User: The target is a tetratrico peptide repeat group 5 domain-containing protein from Nocardiaceae, possibly a single domain of it.

Target sequence: MEHLFSATAYSDARVLFERASLADFLGDEAGAVPLYEASLSAGLDGDRENQARIQLASSLRNVGRLHEALQVLRDFEFSNEYISARDAFVALTLWDIGDAAQALRSALQAANPATGKYRRAIGAYAAELSTRPEGNQ

Starting nanobody: EVQLVESGGGLVQPGGSLTLSCAASGFTISDYPSAWYRQAPGKKRELVAGIMPDGRKVYMDSVKGRFTISRDNAKNSVYLQMNSLRAEDTAVYYCAAGNWDDGKRYTYWGQGTLVTVSS

This is the structural model for those sequences.
């Protein structure tokens, strides 16, 4: 039996997130993964939760846990300001998996908000990548 | 050439204090995260304290309240003030900094400075 959520519980989750971030950015992604996971289990929320899930996926990708990274990115409803970042990390992860067509599709989705009046055309062409045969013609 | 040079280690009695210094050259230390790690004999190297570019500080639970990390941007240096030292703080202390070079992430390490806490 642990305590109910309180102001101290939020501080603990944030502390774990900041430790994970430091380890991650210093190149210890393997050490960062369990700290990110602990921060999320401790109830990390808001902008930090979005950041933690993206950074966890990046750390998982860097240590070769590619399908777990993809799952983290896809199993959470990110806030609007993080969707392009989410799609970019999906693209990077799919590239490492070897799925170049899906990787390019996700990269174009990440860039799409910046494409203005060409948004529909780019979106449609990105969708077509997933229906084309693999390899060079 | 990127270098990190630690200094300030030595022998100190329990309850004593030491200040470790890490002088950086070849890059601006405040642009990147930096940290102190330590490694006791037979143990894994572990994070002690870190400082982010924006000034946020991170500590192990075992050192929080006793150790203070700080950065002096004018001297391009990072410091670890160690108070209330205990025998279990005996270790080689390493300065580390993250950096990006040619699109790749690198971690730079100093050579270490020995801290011995003994009667």
């Amino acid at each position: 039996m642990e305590h109910l959520f309180s102001a101290t519980a939020y501080s603990d989750a944030r502390v774990l997130f900041e430790r994970a971030s430091l380890a991650d950015f210093l190149g210890d992604e393997a050490g960062a993964v369990p700290l990110y996971e602990a921060s999320l289990s401790a109830g990390l929320d808001g902008d930090r939760e979005n950041q933690a899930r993206i950074q966890l996926a990046s750390s998982l990708r860097n240590v070769g846990r590619l399908h777990e990274a993809l799952q983290v990115l896809r199993d959470f409803e990110f806030s609007n300001e993080y969707i392009s970042a989410r799609d970019a990390f999906v693209a990077l992860t799919l590239w490492d998996i070897g799925d170049a067509a899906q990787a390019l599709r996700s990269a174009l989705q990440a860039a799409n908000p910046a494409t203005g009046k060409y948004r529909r055309a780019i979106g449609a062409y990105a969708a077509e990548l997933s229906t084309r045969p693999e390899g060079n013609q | 050439e990127v270098q990190l040079v630690e200094s300030g280690g030595g022998l100190v009695q329990p309850g004593g204090s030491l200040t470790l210094s890490c002088a950086a050259s070849g890059f601006t230390i405040s642009d990147y995260p930096s940290a102190w790690y330590r490694q006791a004999p037979g143990k894994k190297r572990e994070l002690v304290a870190g400082i982010m570019p924006d000034g946020r500080k991170v500590y192990m639970d075992s050192v929080k309240g006793r150790f203070t990390i700080s950065r002096d941007n004018a001297k391009n240096s990072v410091y670890l003030q160690m108070n209330s030292l205990r025998a279990e703080d005996t270790a080689v202390y390493y300065c580390a900094a993250g950096n990006w070079d040619d699109g790749k992430r690198y971690t730079y390490w100093g050579q270490g400075t020995l801290v011995t806490v003994s009667s």

Where do they meet?

Reply: At a mostly helical stretch of the target, from Glu18 to Glu29. The nanobody's Pro33, Tyr37, Leu47, Met52 and Val58 gather around a hydrophobic patch formed by target Leu22, Phe25 and Leu26. Salt bridges flank it, joining binder Arg56 to target Glu18, binder Asp61 to target Arg19, and binder Arg105 to target Asp24 and Glu29. Numbering is sequential along each chain and follows no antibody scheme. All structures and effects on binding here are computed rather than measured.

User: What does mutating the binder's valine 58 to phenylalanine do?

Reply: Val58, in CDR2, rests against target Glu18, Arg19 and Leu22. The mutation is computed to be unfavorable relative to the reference, meaning the best design so far, here the starting nanobody. The variant has no reliable placement on the target, possibly because the ring is too bulky to lie beside the helix.

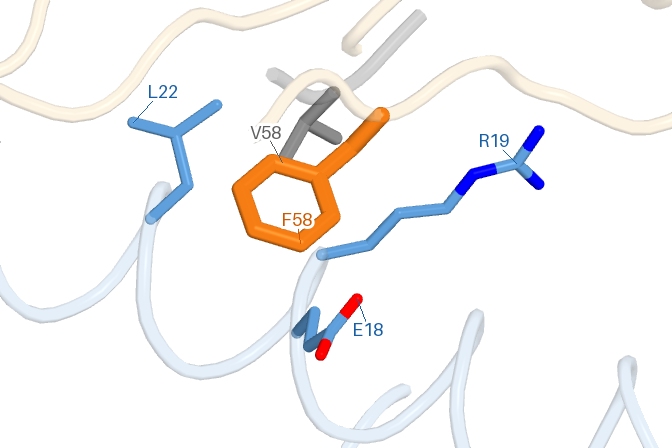
Valine 58 to phenylalanine, with the old side chain in gray, the new one in orange, and target Glu18, Arg19 and Leu22 in blue. Here and below, any dashes link polar atoms that lie close in one sampled model; the text counts only contacts that most of the models share.

User: What about glycine 98 to leucine?

Reply: Gly98, in CDR3, only grazes target Phe25 and Leu26. Leucine is predicted to destabilize the complex, so the reference stands. No dependable bound arrangement emerges, which suggests that this branched side chain fits the available space poorly.

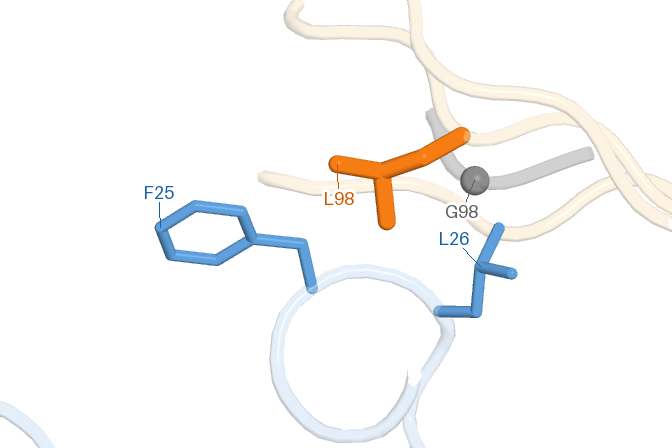
Glycine 98 to leucine, beside target Phe25 and Leu26.

User: And glycine 98 to alanine?

Reply: The starting point is the same glycine, brushing target Phe25 and Leu26. Alanine is predicted to be beneficial, and this variant becomes the reference. Its methyl group meets target Leu26, as does binder Thr107, and binder Tyr37 gains a hydrogen bond to target Asp28. Meanwhile, binder Pro33 loses target Leu26 and binder Val58 loses target Leu22. A methyl probably fills a small gap and lets the interface settle differently.

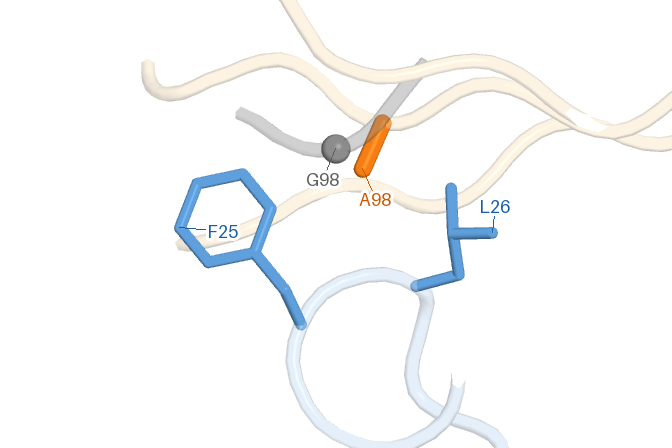
Glycine 98 to alanine, beside target Phe25 and Leu26.

User: How does methionine 52 to tryptophan fare?

Reply: In the current reference, Met52 of CDR2 hardly reaches target Leu22. Tryptophan is predicted to stabilize the complex greatly and is carried forward with Ala98. The indole lies against target Ser21, Leu22 and Phe25, so its broad, rigid face likely buries surface that methionine leaves uncovered.

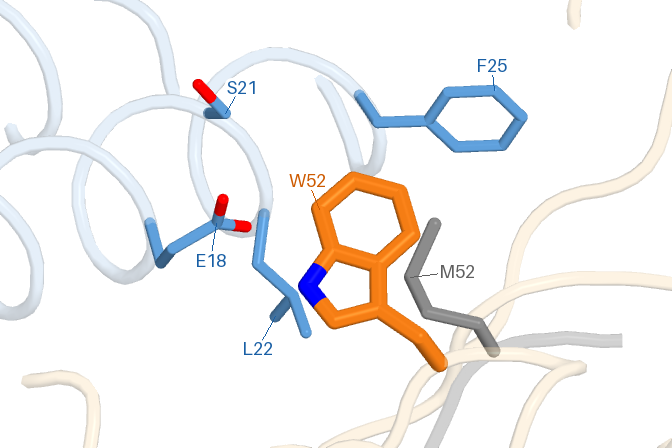
Methionine 52 to tryptophan, with target Glu18, Ser21, Leu22 and Phe25.

User: What happens with arginine 56 to lysine?

Reply: Arg56, in CDR2, forms a salt bridge with target Glu18. The mutation is predicted to be neutral, and the reference keeps arginine. Lysine makes the same bridge, so either positive side chain seems to serve.

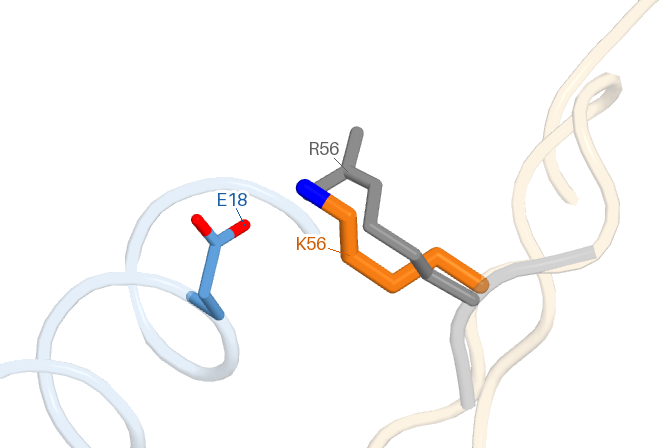
Arginine 56 to lysine, next to target Glu18.

User: And glycine 50 to alanine?

Reply: Gly50, in CDR2, makes marginal contact with target Leu22. Alanine is computed to be strongly unfavorable and is not kept. The variant cannot be placed with confidence. The binder probably approaches the helix so closely here that even a methyl interferes, though glycine's backbone freedom could also matter.

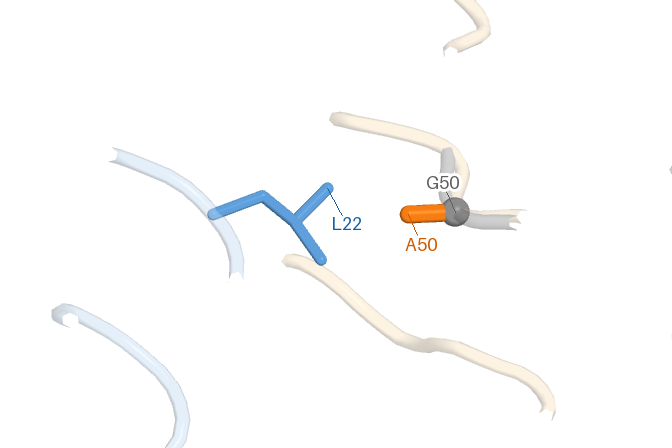
Glycine 50 to alanine near target Leu22, with the variant laid onto the reference's pose.

User: What does serine 34 to aspartate do?

Reply: Ser34, in CDR1, just skims target Leu22. Predicted stability is essentially unchanged, so serine stays. Aspartate touches that leucine just as lightly, while binder Ala98 loses its contact with target Leu26. The new charge apparently finds no partner on the target.

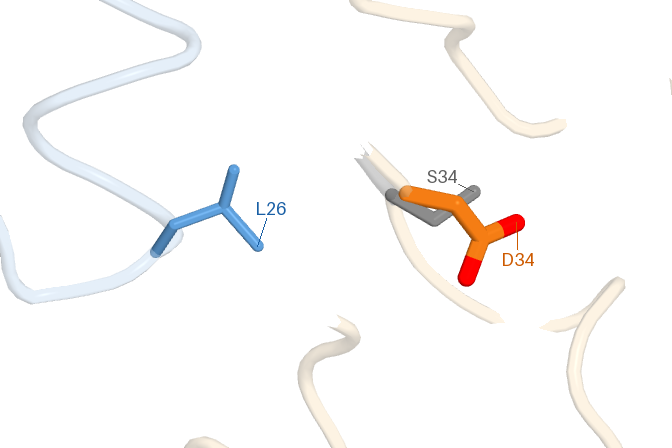
Serine 34 to aspartate, shown with target Leu26.

User: What about proline 33 to tryptophan?

Reply: Pro33, in CDR1, sits against target Leu22 and Phe25. This mutation is predicted to be highly deleterious, and proline remains. Tryptophan retains only the Phe25 contact, and the binder's Ala98 and Trp100 both lose their hold on that target ring. The large indole may push its neighbors away from the patch.

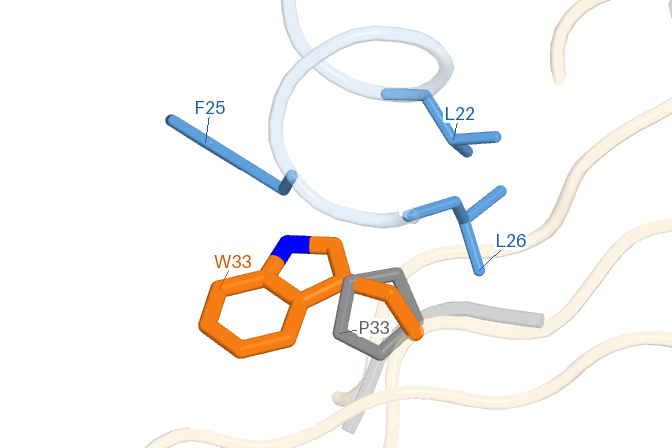
Proline 33 to tryptophan, with target Leu22, Phe25 and Leu26.

User: How does alanine 98 to methionine compare?

Reply: Ala98 now contacts both Phe25 and Leu26 of the target. Methionine is predicted to be neutral and is not adopted. It keeps both contacts, and binder Arg105 gains a hydrogen bond to the backbone of target Phe25, while binder Trp100 loses contact with that residue. These shifts may cancel. Being flexible and unbranched, methionine perhaps fits where leucine does not, although the two are assessed in different references.

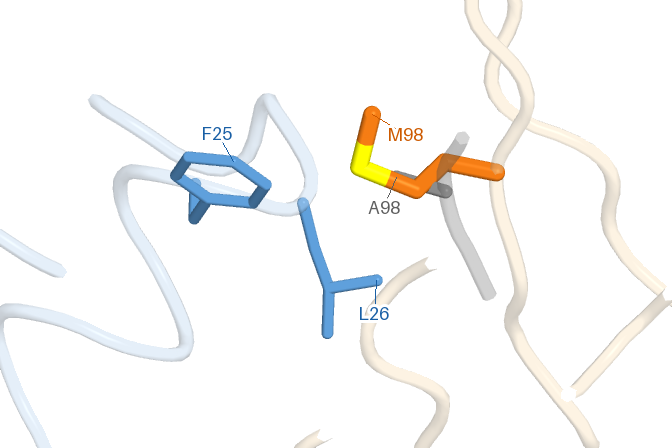
Alanine 98 to methionine, beside target Phe25 and Leu26.

User: And alanine 97 to arginine?

Reply: Ala97, in CDR3, has only a glancing contact with target Leu26. Arginine is predicted to destabilize the complex, leaving the reference as it is. Its contact with that leucine is equally faint, so the contacts do not explain the result.

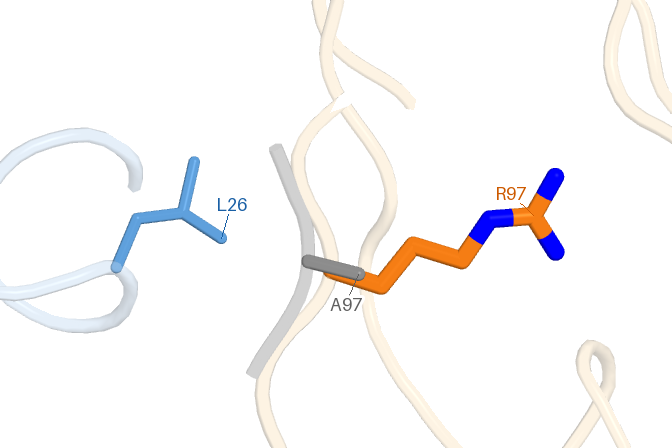
Alanine 97 to arginine, near target Leu26.

User: What comes of tyrosine 32 to isoleucine?

Reply: Tyr32, in CDR1, has no consistent target contact in this reference. The mutation is computed to be neither favorable nor unfavorable, and tyrosine stays. Isoleucine also finds no steady partner, which probably explains the indifference.

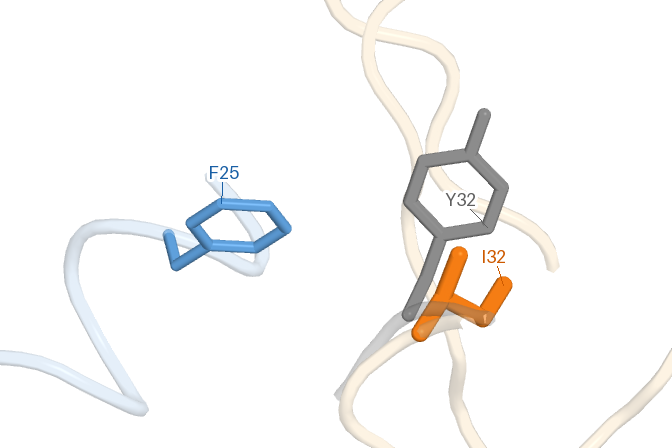
Tyrosine 32 to isoleucine, shown with target Phe25.

User: What about tryptophan 52 to glutamate?

Reply: Trp52 covers target Ser21, Leu22 and Phe25. Glutamate is predicted to be deleterious, so tryptophan is retained. Only a light touch on target Leu22 remains. A smaller, charged side chain is presumably a poor cover for this largely nonpolar surface.

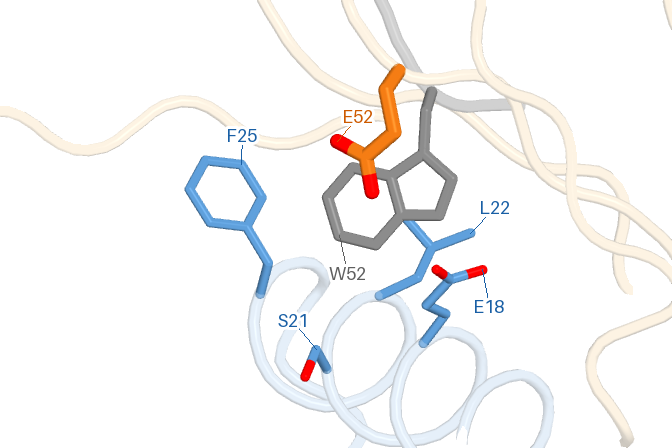
Tryptophan 52 to glutamate, with target Glu18, Ser21, Leu22 and Phe25.

User: And proline 33 to methionine?

Reply: Pro33 still nestles against target Leu22 and Phe25. Methionine is predicted to destabilize the complex severely and is dropped. Yet it contacts both residues and target Leu26, and binder Tyr37 and Val58 gain hydrophobic contacts. Against that, binder Trp52 loses target Ser21, and binder Arg105 loses its hydrogen bond to the backbone of target Asp24. Given the tryptophan result at position 33, proline's compact, rigid ring may hold CDR1 in a shape that extra contacts cannot replace.

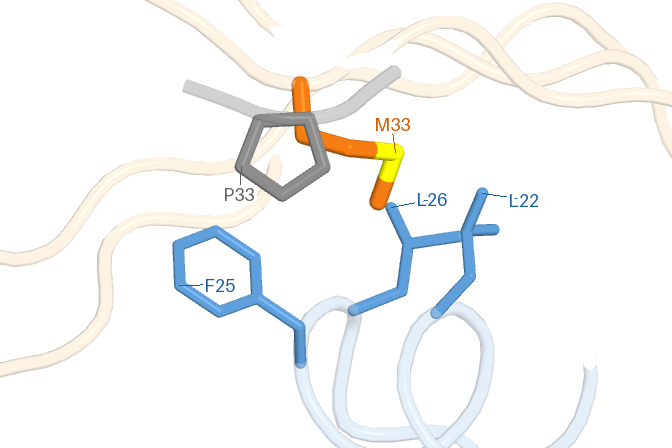
Proline 33 to methionine, with target Leu22, Phe25 and Leu26.

User: What does tryptophan 100 to isoleucine do?

Reply: Trp100, in CDR3, leans on target Phe25. The mutation is computed to be favorable and joins Ala98 and Trp52 in the reference. Isoleucine only brushes target Phe25, but binder Arg105 gains a hydrogen bond to that residue's backbone. Binder Trp52 loses target Phe25, and binder Ala98 loses target Leu26. A smaller side chain may let CDR3 settle better, though the contacts alone give no clear explanation.

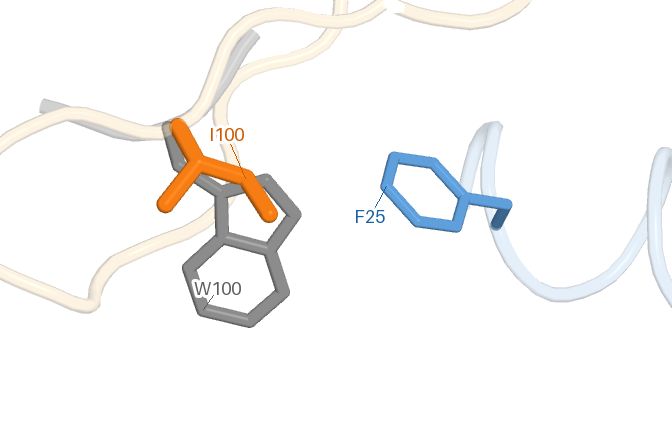
Tryptophan 100 to isoleucine, beside target Phe25.

User: How does glycine 50 to glutamine fare?

Reply: Gly50 remains in slight contact with target Leu22. Glutamine is predicted to be strongly deleterious, and glycine is kept. As with alanine, there is no trustworthy bound arrangement, supporting the idea that this position has no room for a side chain.

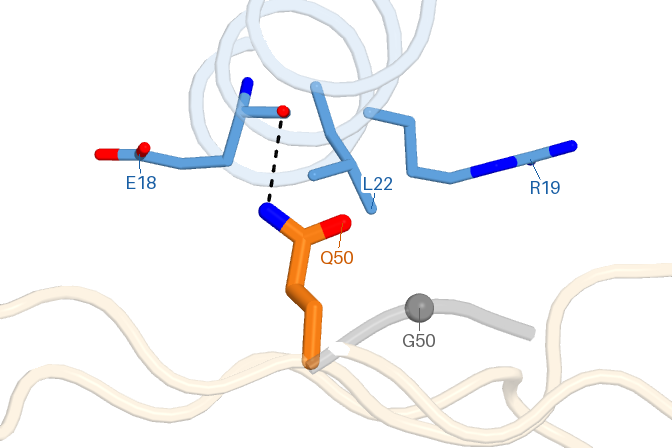
Glycine 50 to glutamine, with target Glu18, Arg19 and Leu22.

User: And alanine 35 to glycine?

Reply: Ala35, in CDR1, lightly touches target Leu22 and Leu26. The variant is predicted to be neutral and does not replace the reference. Glycine grazes only Leu26, while binder Leu47 picks up target Ala23. The methyl seems to contribute little.

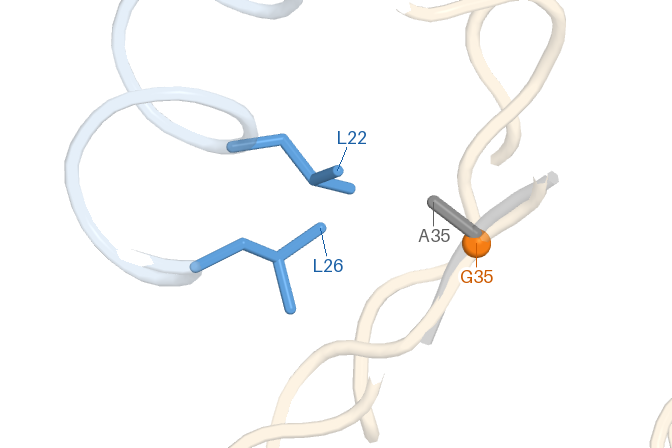
Alanine 35 to glycine, near target Leu22 and Leu26.

User: What happens with arginine 105 to threonine?

Reply: Arg105, in CDR3, hydrogen-bonds to the backbone of target Asp24 and Phe25, lies against that phenylalanine, and forms a salt bridge with target Glu29. The mutation is predicted to leave stability about the same, so arginine stays. Threonine keeps just a faint contact with target Phe25. Exposed polar interactions may yield little net gain once the costs of shedding water and immobilizing a long side chain are paid.

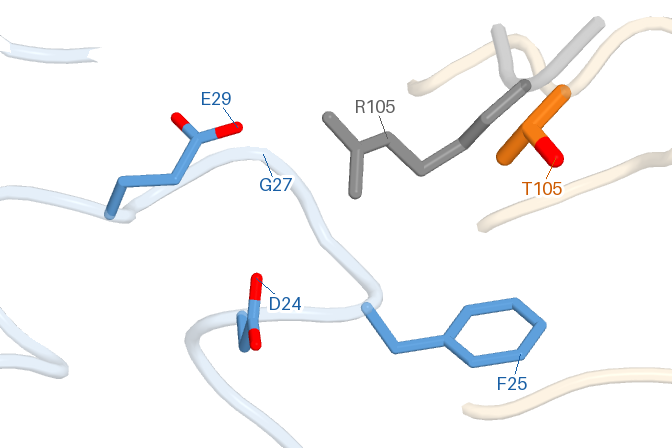
Arginine 105 to threonine, with target Asp24, Phe25, Gly27 and Glu29.

User: What about threonine 107 to valine?

Reply: Thr107, in CDR3, rests on target Leu26 and hydrogen-bonds to its backbone. Valine is predicted to be neutral, and threonine is retained. The similarly shaped valine preserves the nonpolar contact without the hydrogen bond, while the backbone of binder Tyr59 gains one to target Arg19. The lost bond may be minor, or offset by the new one.

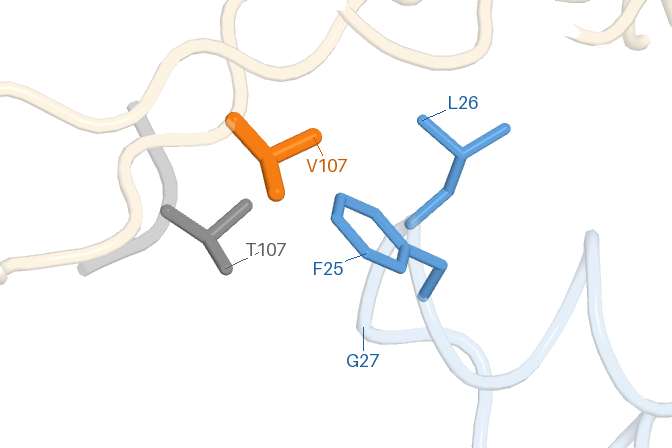
Threonine 107 to valine, with target Phe25, Leu26 and Gly27.

User: Which design is best overall?

Reply: The one combining glycine 98 to alanine, methionine 52 to tryptophan and tryptophan 100 to isoleucine. It is computed to be far more favorable than the starting nanobody, with moderate confidence in the modelled interface.

Its sequence: EVQLVESGGGLVQPGGSLTLSCAASGFTISDYPSAWYRQAPGKKRELVAGIWPDGRKVYMDSVKGRFTISRDNAKNSVYLQMNSLRAEDTAVYYCAAANIDDGKRYTYWGQGTLVTVSS

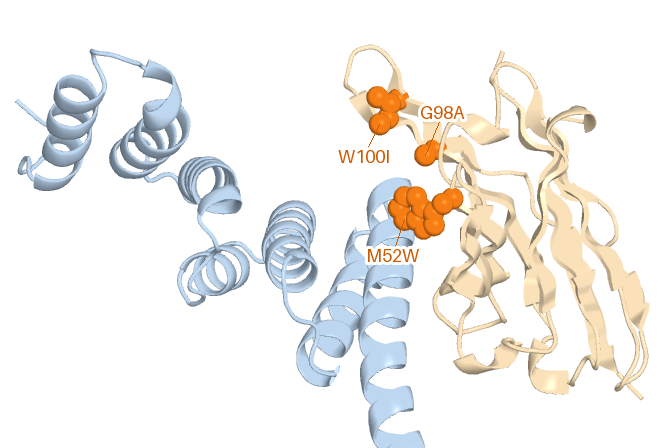
The whole final complex, with the target in pale blue, the binder in pale orange, and the side chains that differ from the start as orange spheres.

User: What does this target want from a binder?

Reply: The predictions favor a close nonpolar fit around target Leu22, Phe25 and Leu26. On the binder, that means a broad aromatic at 52, proline at 33, glycine at 50 and alanine at 98, where methionine is also tolerated. At 100, isoleucine is preferred to tryptophan despite touching the target less.

Around that core, binder Leu47 and Val58 lie along the helix, binder Tyr37 hydrogen-bonds to target Asp28, and binder Arg56 and Asp61 pair with target Glu18 and Arg19, respectively. Binder positions 37, 47 and 61 are never varied, so their importance is uncertain. The rim appears forgiving, accepting lysine at 56, threonine at 105 or valine at 107.

The predictions argue against adding a side chain at 50 or replacing Pro33, and also against phenylalanine at 58, leucine at 98, glutamate at 52 and arginine at 97. They favor added bulk only where there seems to be space to fill, and compact residues where the nanobody already lies close to the helix.